# Shaping a minibinder against a DUF2730 family protein

Let's begin with a proline. It sits in a short loop of our target, a DUF2730 family protein from Rhodocyclales, between two helical stretches lined with leucines, valines and isoleucines. Together they form the site for our binder, a two-helix design of 65 residues.

Here is the target: MDIRVWLQLINMVGTFALGVWLYLEKRSDKTNDRITDLAVKVDALDKDVSSLKTAAAGAPDHADLARVYESINNLAATLNQLVGETRVQSENLRLILNQVAQKGMK

And here is the starting binder: SERERIRREAARQARELLGYALEIARRYLREHPGDPDAEEILAQIEPLEEKIAEAIELQARRLAQ

Every structure and binding effect we discuss is computed, not measured. Each variant is built on the best design so far, which we call the template, and is compared with it. The changes are always in the binder.

## 1. Glu2Arg and Arg62Tyr

We start at opposite ends of the chain, with Glu2Arg and Arg62Tyr. Neither original residue has a lasting contact with the target.

The variant ranks higher and becomes the template. Tyr62 rests against target Gln89, while Arg2 finds no stable partner. The ring plausibly extends the interface, though we cannot divide the credit.

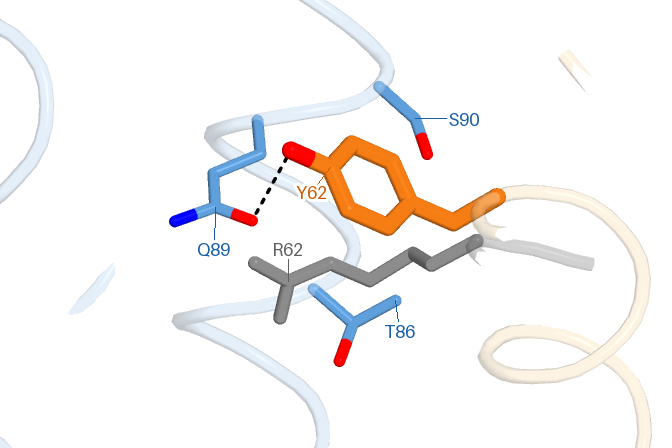
Arg62Tyr, with the old side chain in gray, the new in orange, and target Thr86, Gln89 and Ser90 in blue. These views use one predicted model apiece and draw its polar contacts as dashes; the text follows the consensus of the predictions, so the two can differ.

## 2. Gln13Leu and Ala55Leu

Now each helix receives a leucine. Gln13, in the first, touches target Leu45 and hydrogen-bonds to Asp46; Ala55, in the second, touches target Leu82.

Together the changes are predicted to strengthen binding greatly, and we carry both forward. Leu13 gives up hydrogen bonding but lies against target Leu45, Asp46 and Val49, while Leu55 covers target Leu82 and Val83. The pair probably buries more nonpolar surface.

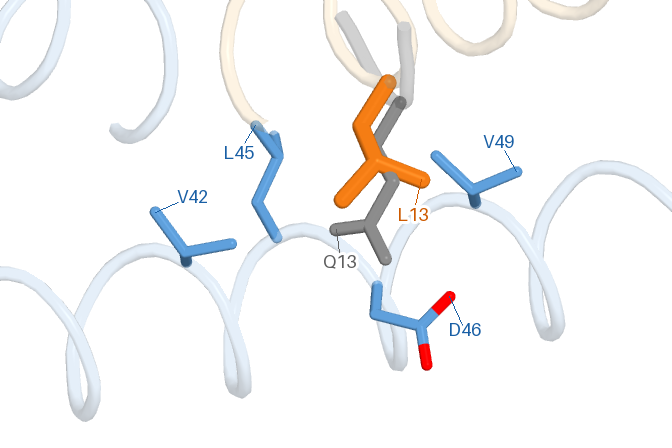
Gln13Leu beside target Val42, Leu45, Asp46 and Val49.

## 3. Asp35Gln and Ala38Ser

Next come Asp35Gln in the binder's loop and Ala38Ser in its second helix. Asp35 only grazes target Leu65, whereas Ala38 sits against it.

This variant ranks far lower, so the template stays. Neither new residue holds a contact, and the binder shifts on the target. A polar hydroxyl may suit that leucine poorly, but the loop change could also be responsible.

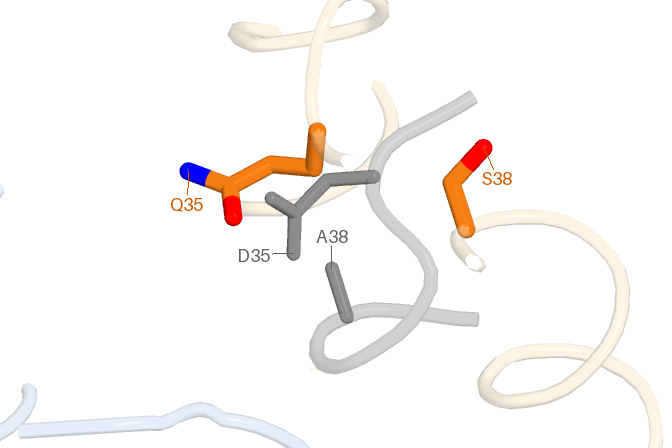
Ala38Ser and Asp35Gln, with the old binder overlaid on the new pose and no target residue near enough to draw.

## 4. Ala14Tyr and Arg27Met

Consider Ala14Tyr and Arg27Met, both in the first helix. Ala14 touches target Leu75. Arg27 lies against the target's loop proline, Pro60, and hydrogen-bonds to the backbone of its Ala56 and Gly58.

The pair underperforms badly in silico. No reliable placement of the binder emerges, so we have no new contacts to read. One guess is that tyrosine is too large for the alanine's space.

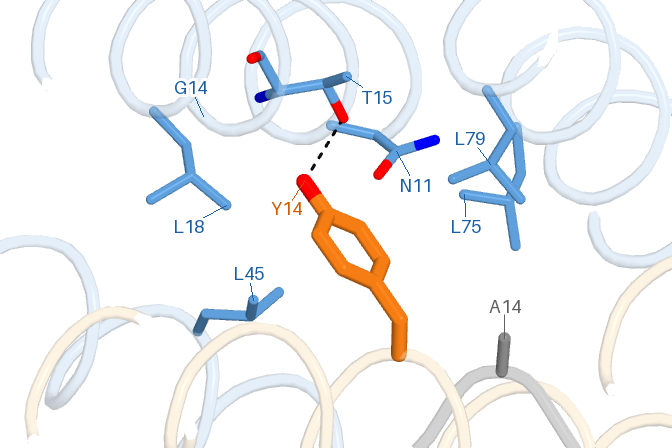
Ala14Tyr among target residues including Leu45, Leu75 and Leu79.

## 5. Glu9Ser and Arg27Trp

Here Glu9Ser shortens a first-helix residue touching target Val42, and Arg27Trp replaces the arginine bonded to the target's backbone.

The ranking hardly moves, and we keep the template. Ser9 just brushes the valine; Trp27 loses the hydrogen bonds but lies on target Ala59 and Pro60. Perhaps the ring's packing makes up for what is lost.

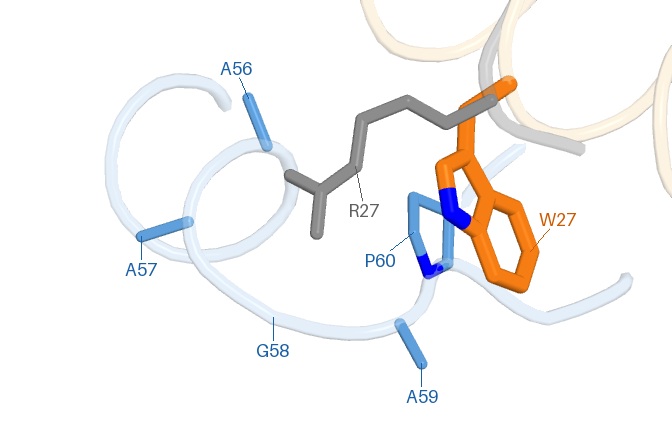
Arg27Trp beside the target stretch from Ala56 to Pro60.

## 6. Leu17Met and Leu58Phe

What about exchanging leucines for other hydrophobic residues? Leu17, which becomes methionine, touches target Asp48, Val49, Leu52 and Ser71. Leu58, which becomes phenylalanine, touches target Thr86.

The variant is predicted to bind far more weakly. Met17 trades target Leu52 for Leu75, and Phe58 stays on the threonine, but binder Arg3, Lys51 and Tyr62 all lose contacts. The new shapes may disturb how both helices sit.

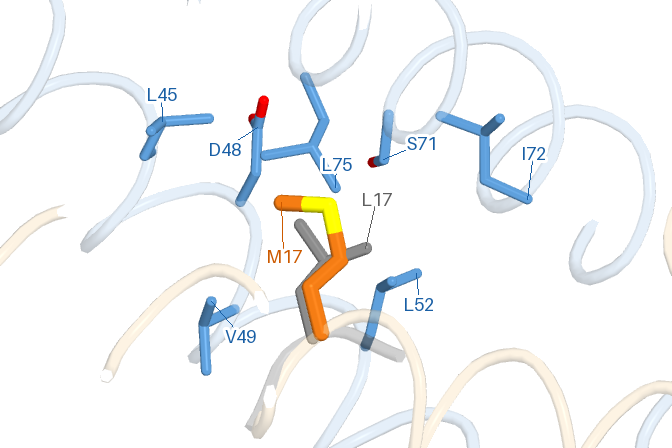
Leu17Met among target residues including Val49, Leu52, Ser71 and Leu75.

## 7. Leu18Phe

Leu18Phe comes alone, enlarging a first-helix residue that rests on target Leu75.

It ranks far lower. Phe18 reaches target Ile72 as well as Leu75, yet binder Gln65 loses a hydrogen bond to target Ser90, and binder Glu9 approaches the like-charged target Asp46. The ring probably fits only at a cost elsewhere, a reminder that touching more need not help.

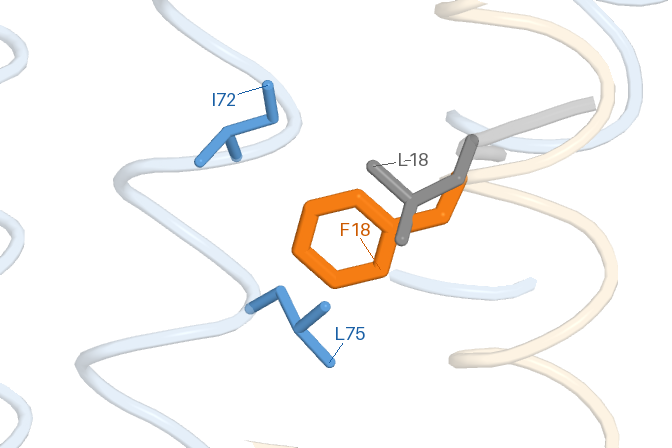
Leu18Phe with target Ile72 and Leu75, the old binder overlaid on the new pose.

## 8. Glu9Phe

With Glu9Phe, an aromatic ring replaces the acidic side chain lying against target Val42.

The change is predicted to weaken binding. Phe9 touches the same valine, while small contact gains and losses appear elsewhere. These don't clearly explain the result, though much of the ring may be left exposed.

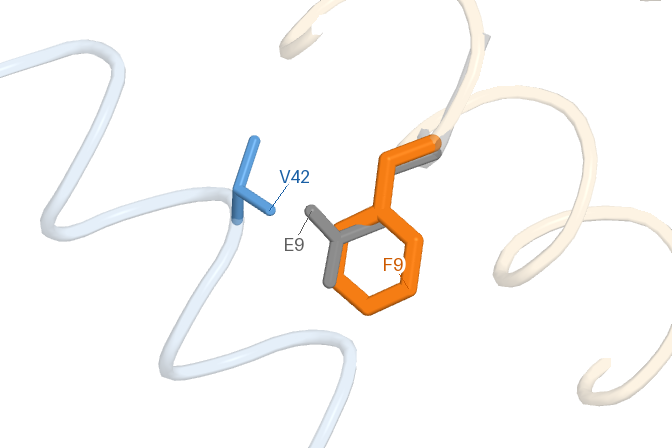
Glu9Phe next to target Val42.

## 9. Glu9Pro

We stay with that glutamate beside target Val42 and try Glu9Pro.

In silico, this variant underperforms the template. Pro9 keeps no lasting contact with the target. Proline also lacks the backbone amide hydrogen that a helix uses for bonding, so it likely unsettles the first helix.

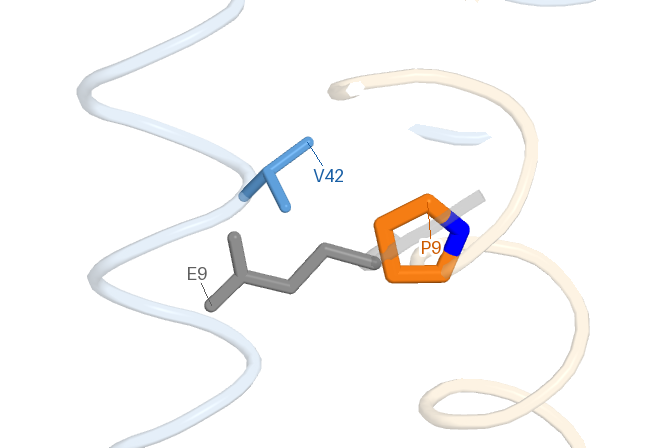
Glu9Pro shown with target Val42.

## 10. Leu13His and Asp35Phe

Leu13His replaces the leucine lying on target Leu45, Asp46 and Val49, while Asp35Phe alters the loop residue that skims target Leu65.

The result ranks far lower, and its position on the target is too uncertain to interpret. Histidine may serve that patch poorly, or phenylalanine may upset the binder's loop.

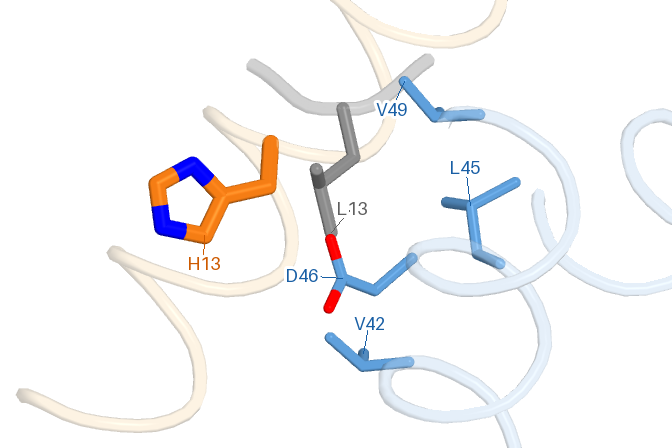
Leu13His overlaid on the earlier design's pose, with target Val42, Leu45, Asp46 and Val49.

## 11. Glu16Asp and Tyr62Arg

Glu16Asp shortens a first-helix side chain touching target Val49. Tyr62Arg restores the original arginine where the template's tyrosine now meets target Gln89, Ser90 and Leu93.

Predicted binding is much weaker. The binder shifts, Asp16 scarcely reaches the valine, and Arg62 merely grazes target Leu22. Losing the ring may free that end, and aspartate is also less favorable in helices than glutamate.

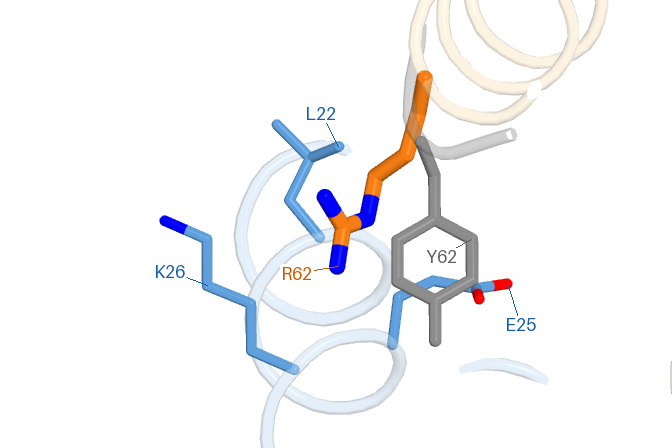
Tyr62Arg with target Leu22, Glu25 and Lys26, the old binder overlaid on the new pose.

## 12. Arg3Phe

Now take Arg3Phe, near the start of the first helix, where the arginine touches target Ile35 and Gln89.

This variant outperforms the template in silico and takes its place. Phe3 keeps both partners and adds target Leu38, Glu85 and Thr86, bridging the site's two helical stretches. Here we can credit a single change. Its broader packing apparently outweighs a lost hydrogen bond between binder Arg7 and target Gln89.

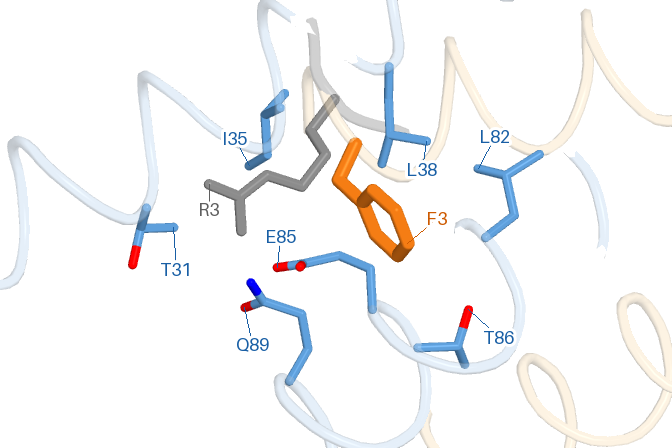
Arg3Phe among target residues including Ile35, Leu38, Glu85, Thr86 and Gln89.

## 13. Ile6Val and Glu9Arg

Ile6Val trims a residue touching target Leu38, Ala39 and Val42, and Glu9Arg reverses a charge beside that same valine.

The variant ranks about level and is set aside. Arg9 forms salt bridges with target Asp43 and Asp46, but Val6 loses the valine, and binder Phe3 and Leu13 lose some packing. The effects may cancel, or exposed salt bridges may be worth little.

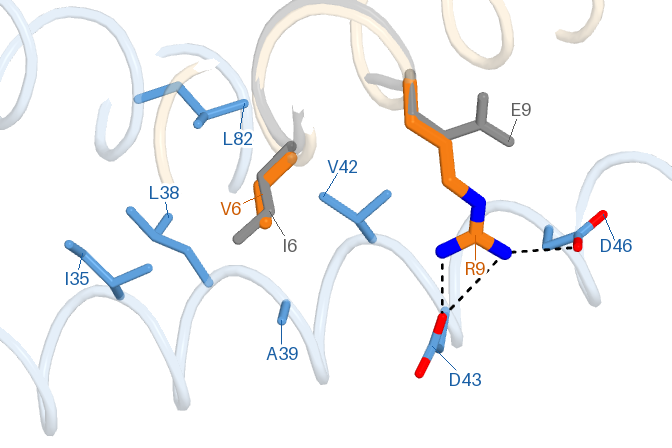
Ile6Val and Glu9Arg with target residues including Leu38, Ala39, Val42, Asp43 and Asp46.

## 14. Glu31Arg

Glu31Arg reverses a charge late in the first helix, where the glutamate has no regular partner on the target.

Predicted binding is essentially unchanged, and the template stands. Arg31 does hydrogen-bond to the backbone of target Pro60, but competition from water probably leaves little net gain.

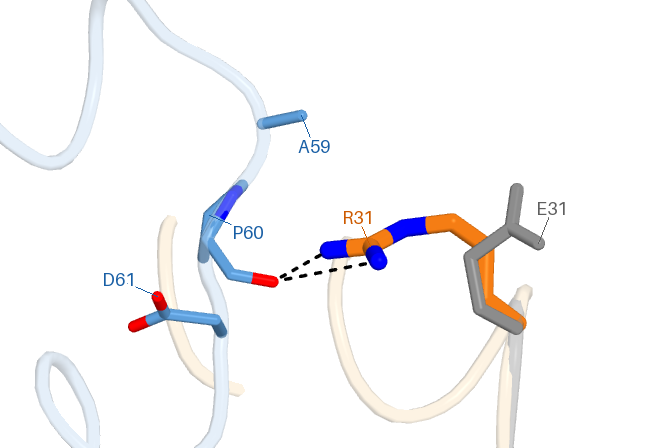
Glu31Arg beside target Ala59, Pro60 and Asp61.

## 15. Leu13Lys and Tyr20Phe

Leu13Lys puts a charge where leucine meets target Leu45, Asp46 and Val49. Tyr20Phe removes the hydroxyl from a ring lying on target Val49, Leu52 and Lys53.

We get roughly a tie, so neither is kept. Phe20 holds the same partners. Lys13 loses the valine but still touches target Leu45 and forms salt bridges with Asp43 and Asp46. Its long carbon chain and charged tip may together substitute for leucine.

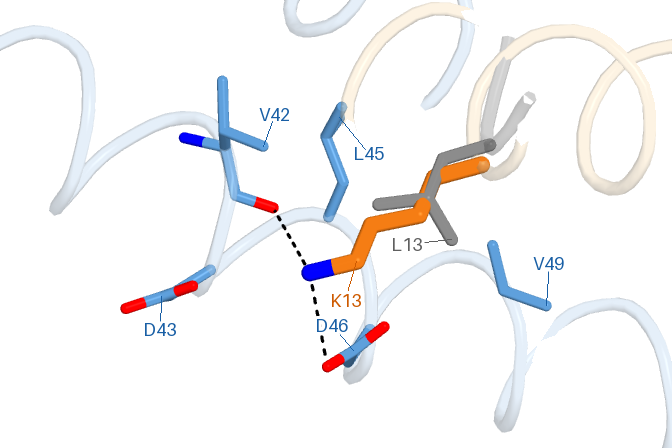
Leu13Lys with target Val42, Asp43, Leu45, Asp46 and Val49.

## 16. Tyr28Leu and Tyr62Arg

Two tyrosines go with Tyr28Leu and Tyr62Arg. The first touches target Pro60, Asp61 and Leu65; the second, target Gln89, Ser90 and Leu93.

This pair ranks lower. Leu28 retains its predecessor's partners, while Arg62 loses target Leu93 and only brushes the others. That points toward position 62, as in variant 11, although neither variant isolates it.

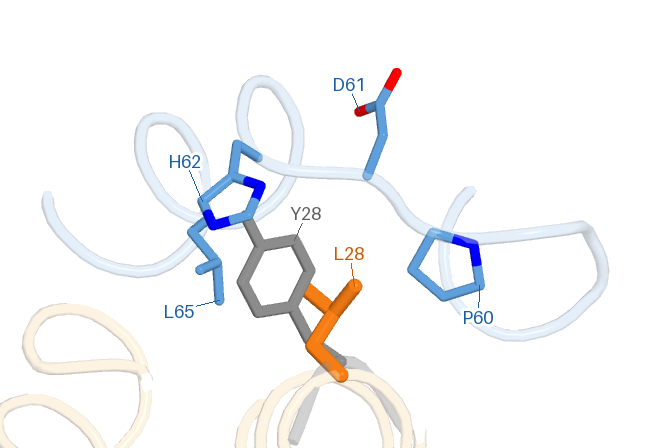
Tyr28Leu beside target Pro60, Asp61, His62 and Leu65.

## 17. Glu9Ile and Arg27Ile

Isoleucine now replaces both Glu9, against target Val42, and Arg27, which touches target Pro60 and bonds to the nearby backbone.

The variant performs much like the template in silico and is not adopted. The isoleucines keep the valine and proline contacts. As in variant 5, the arginine's hydrogen bonds appear dispensable.

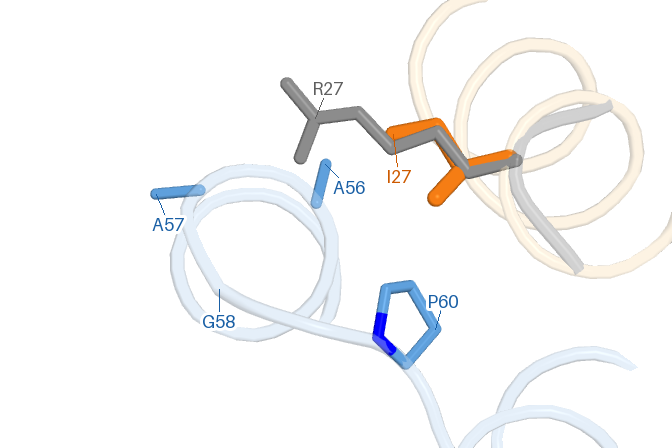
Arg27Ile with target Ala56, Ala57, Gly58 and Pro60.

## 18. Ala21Val

Ala21Val adds a little bulk where the first helix meets target Ile72.

There is no appreciable change in rank, so alanine stays. Val21 additionally reaches target Val68, while binder Ala38 comes away from target Leu65. There seems to be room for valine, but no net reward.

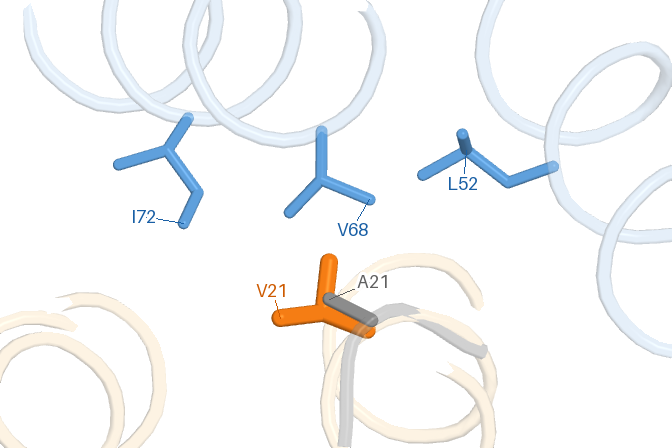
Ala21Val among target Leu52, Val68 and Ile72.

## 19. Ala14His and Tyr28Asn

Ala14His enlarges the residue facing target Leu75, and Tyr28Asn shrinks the one covering target Pro60, Asp61 and Leu65.

The variant is predicted to bind more weakly. His14 adds target Leu79, but Asn28 keeps only Leu65, and binder Ile24 also loses the proline. Uncovering the target's loop could be the cause, as could placing a polar ring between leucines.

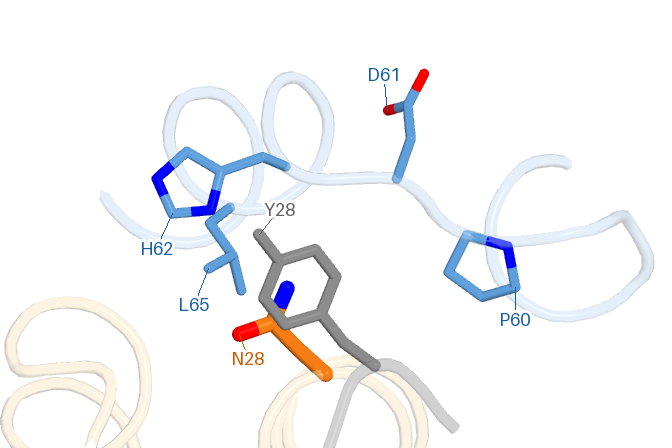
Tyr28Asn shown with target Pro60, Asp61, His62 and Leu65.

## What this target wants

Our best design is variant 12, carrying Glu2Arg, Arg3Phe, Gln13Leu, Ala55Leu and Arg62Tyr. It ranks far above the start, and its interface is predicted with confidence.

Here is its sequence: SRFERIRREAARLARELLGYALEIARRYLREHPGDPDAEEILAQIEPLEEKIAELIELQARYLAQ

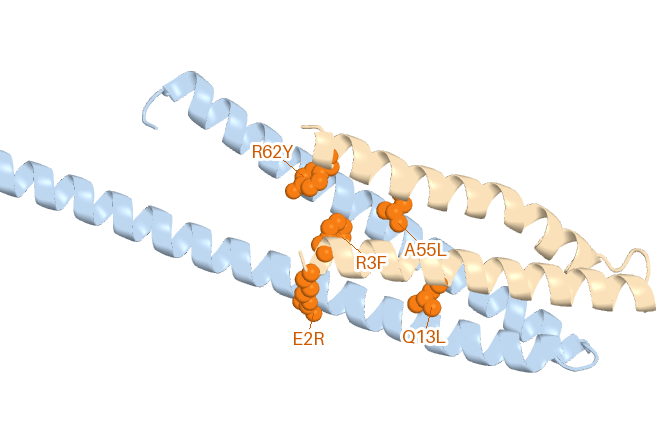
The final complex, with the target in pale blue, the binder in pale orange, and side chains that differ from the start as orange spheres.

The predictions favor a long, largely nonpolar interface with aromatic rings at one end. There, binder Phe3 bridges the target's helical stretches, and Tyr62 covers target Gln89, Ser90 and Leu93. Further along, they favor binder Leu13 against target Leu45 and Val49, together with binder Leu55 against target Leu82 and Val83. Lysine also appears workable at 13. Of these choices, only Phe3 is tested alone.

Through the middle and toward the target's proline, the predictions favor keeping the binder's existing fit: leucines at 17 and 18, small residues at 14, 21 and 38, a ring at 20, and substantial nonpolar surface at 24 and 28. Position 27 seems more tolerant, and added salt bridges or hydrogen bonds from 9, 13 or 31 bring no evident gain.

The clearest things to avoid are phenylalanine at 18 and phenylalanine or proline at 9. Paired changes also caution against rings at 14, reshaping the leucines at 17 and 58, altering the binder's loop region, and returning to arginine at 62.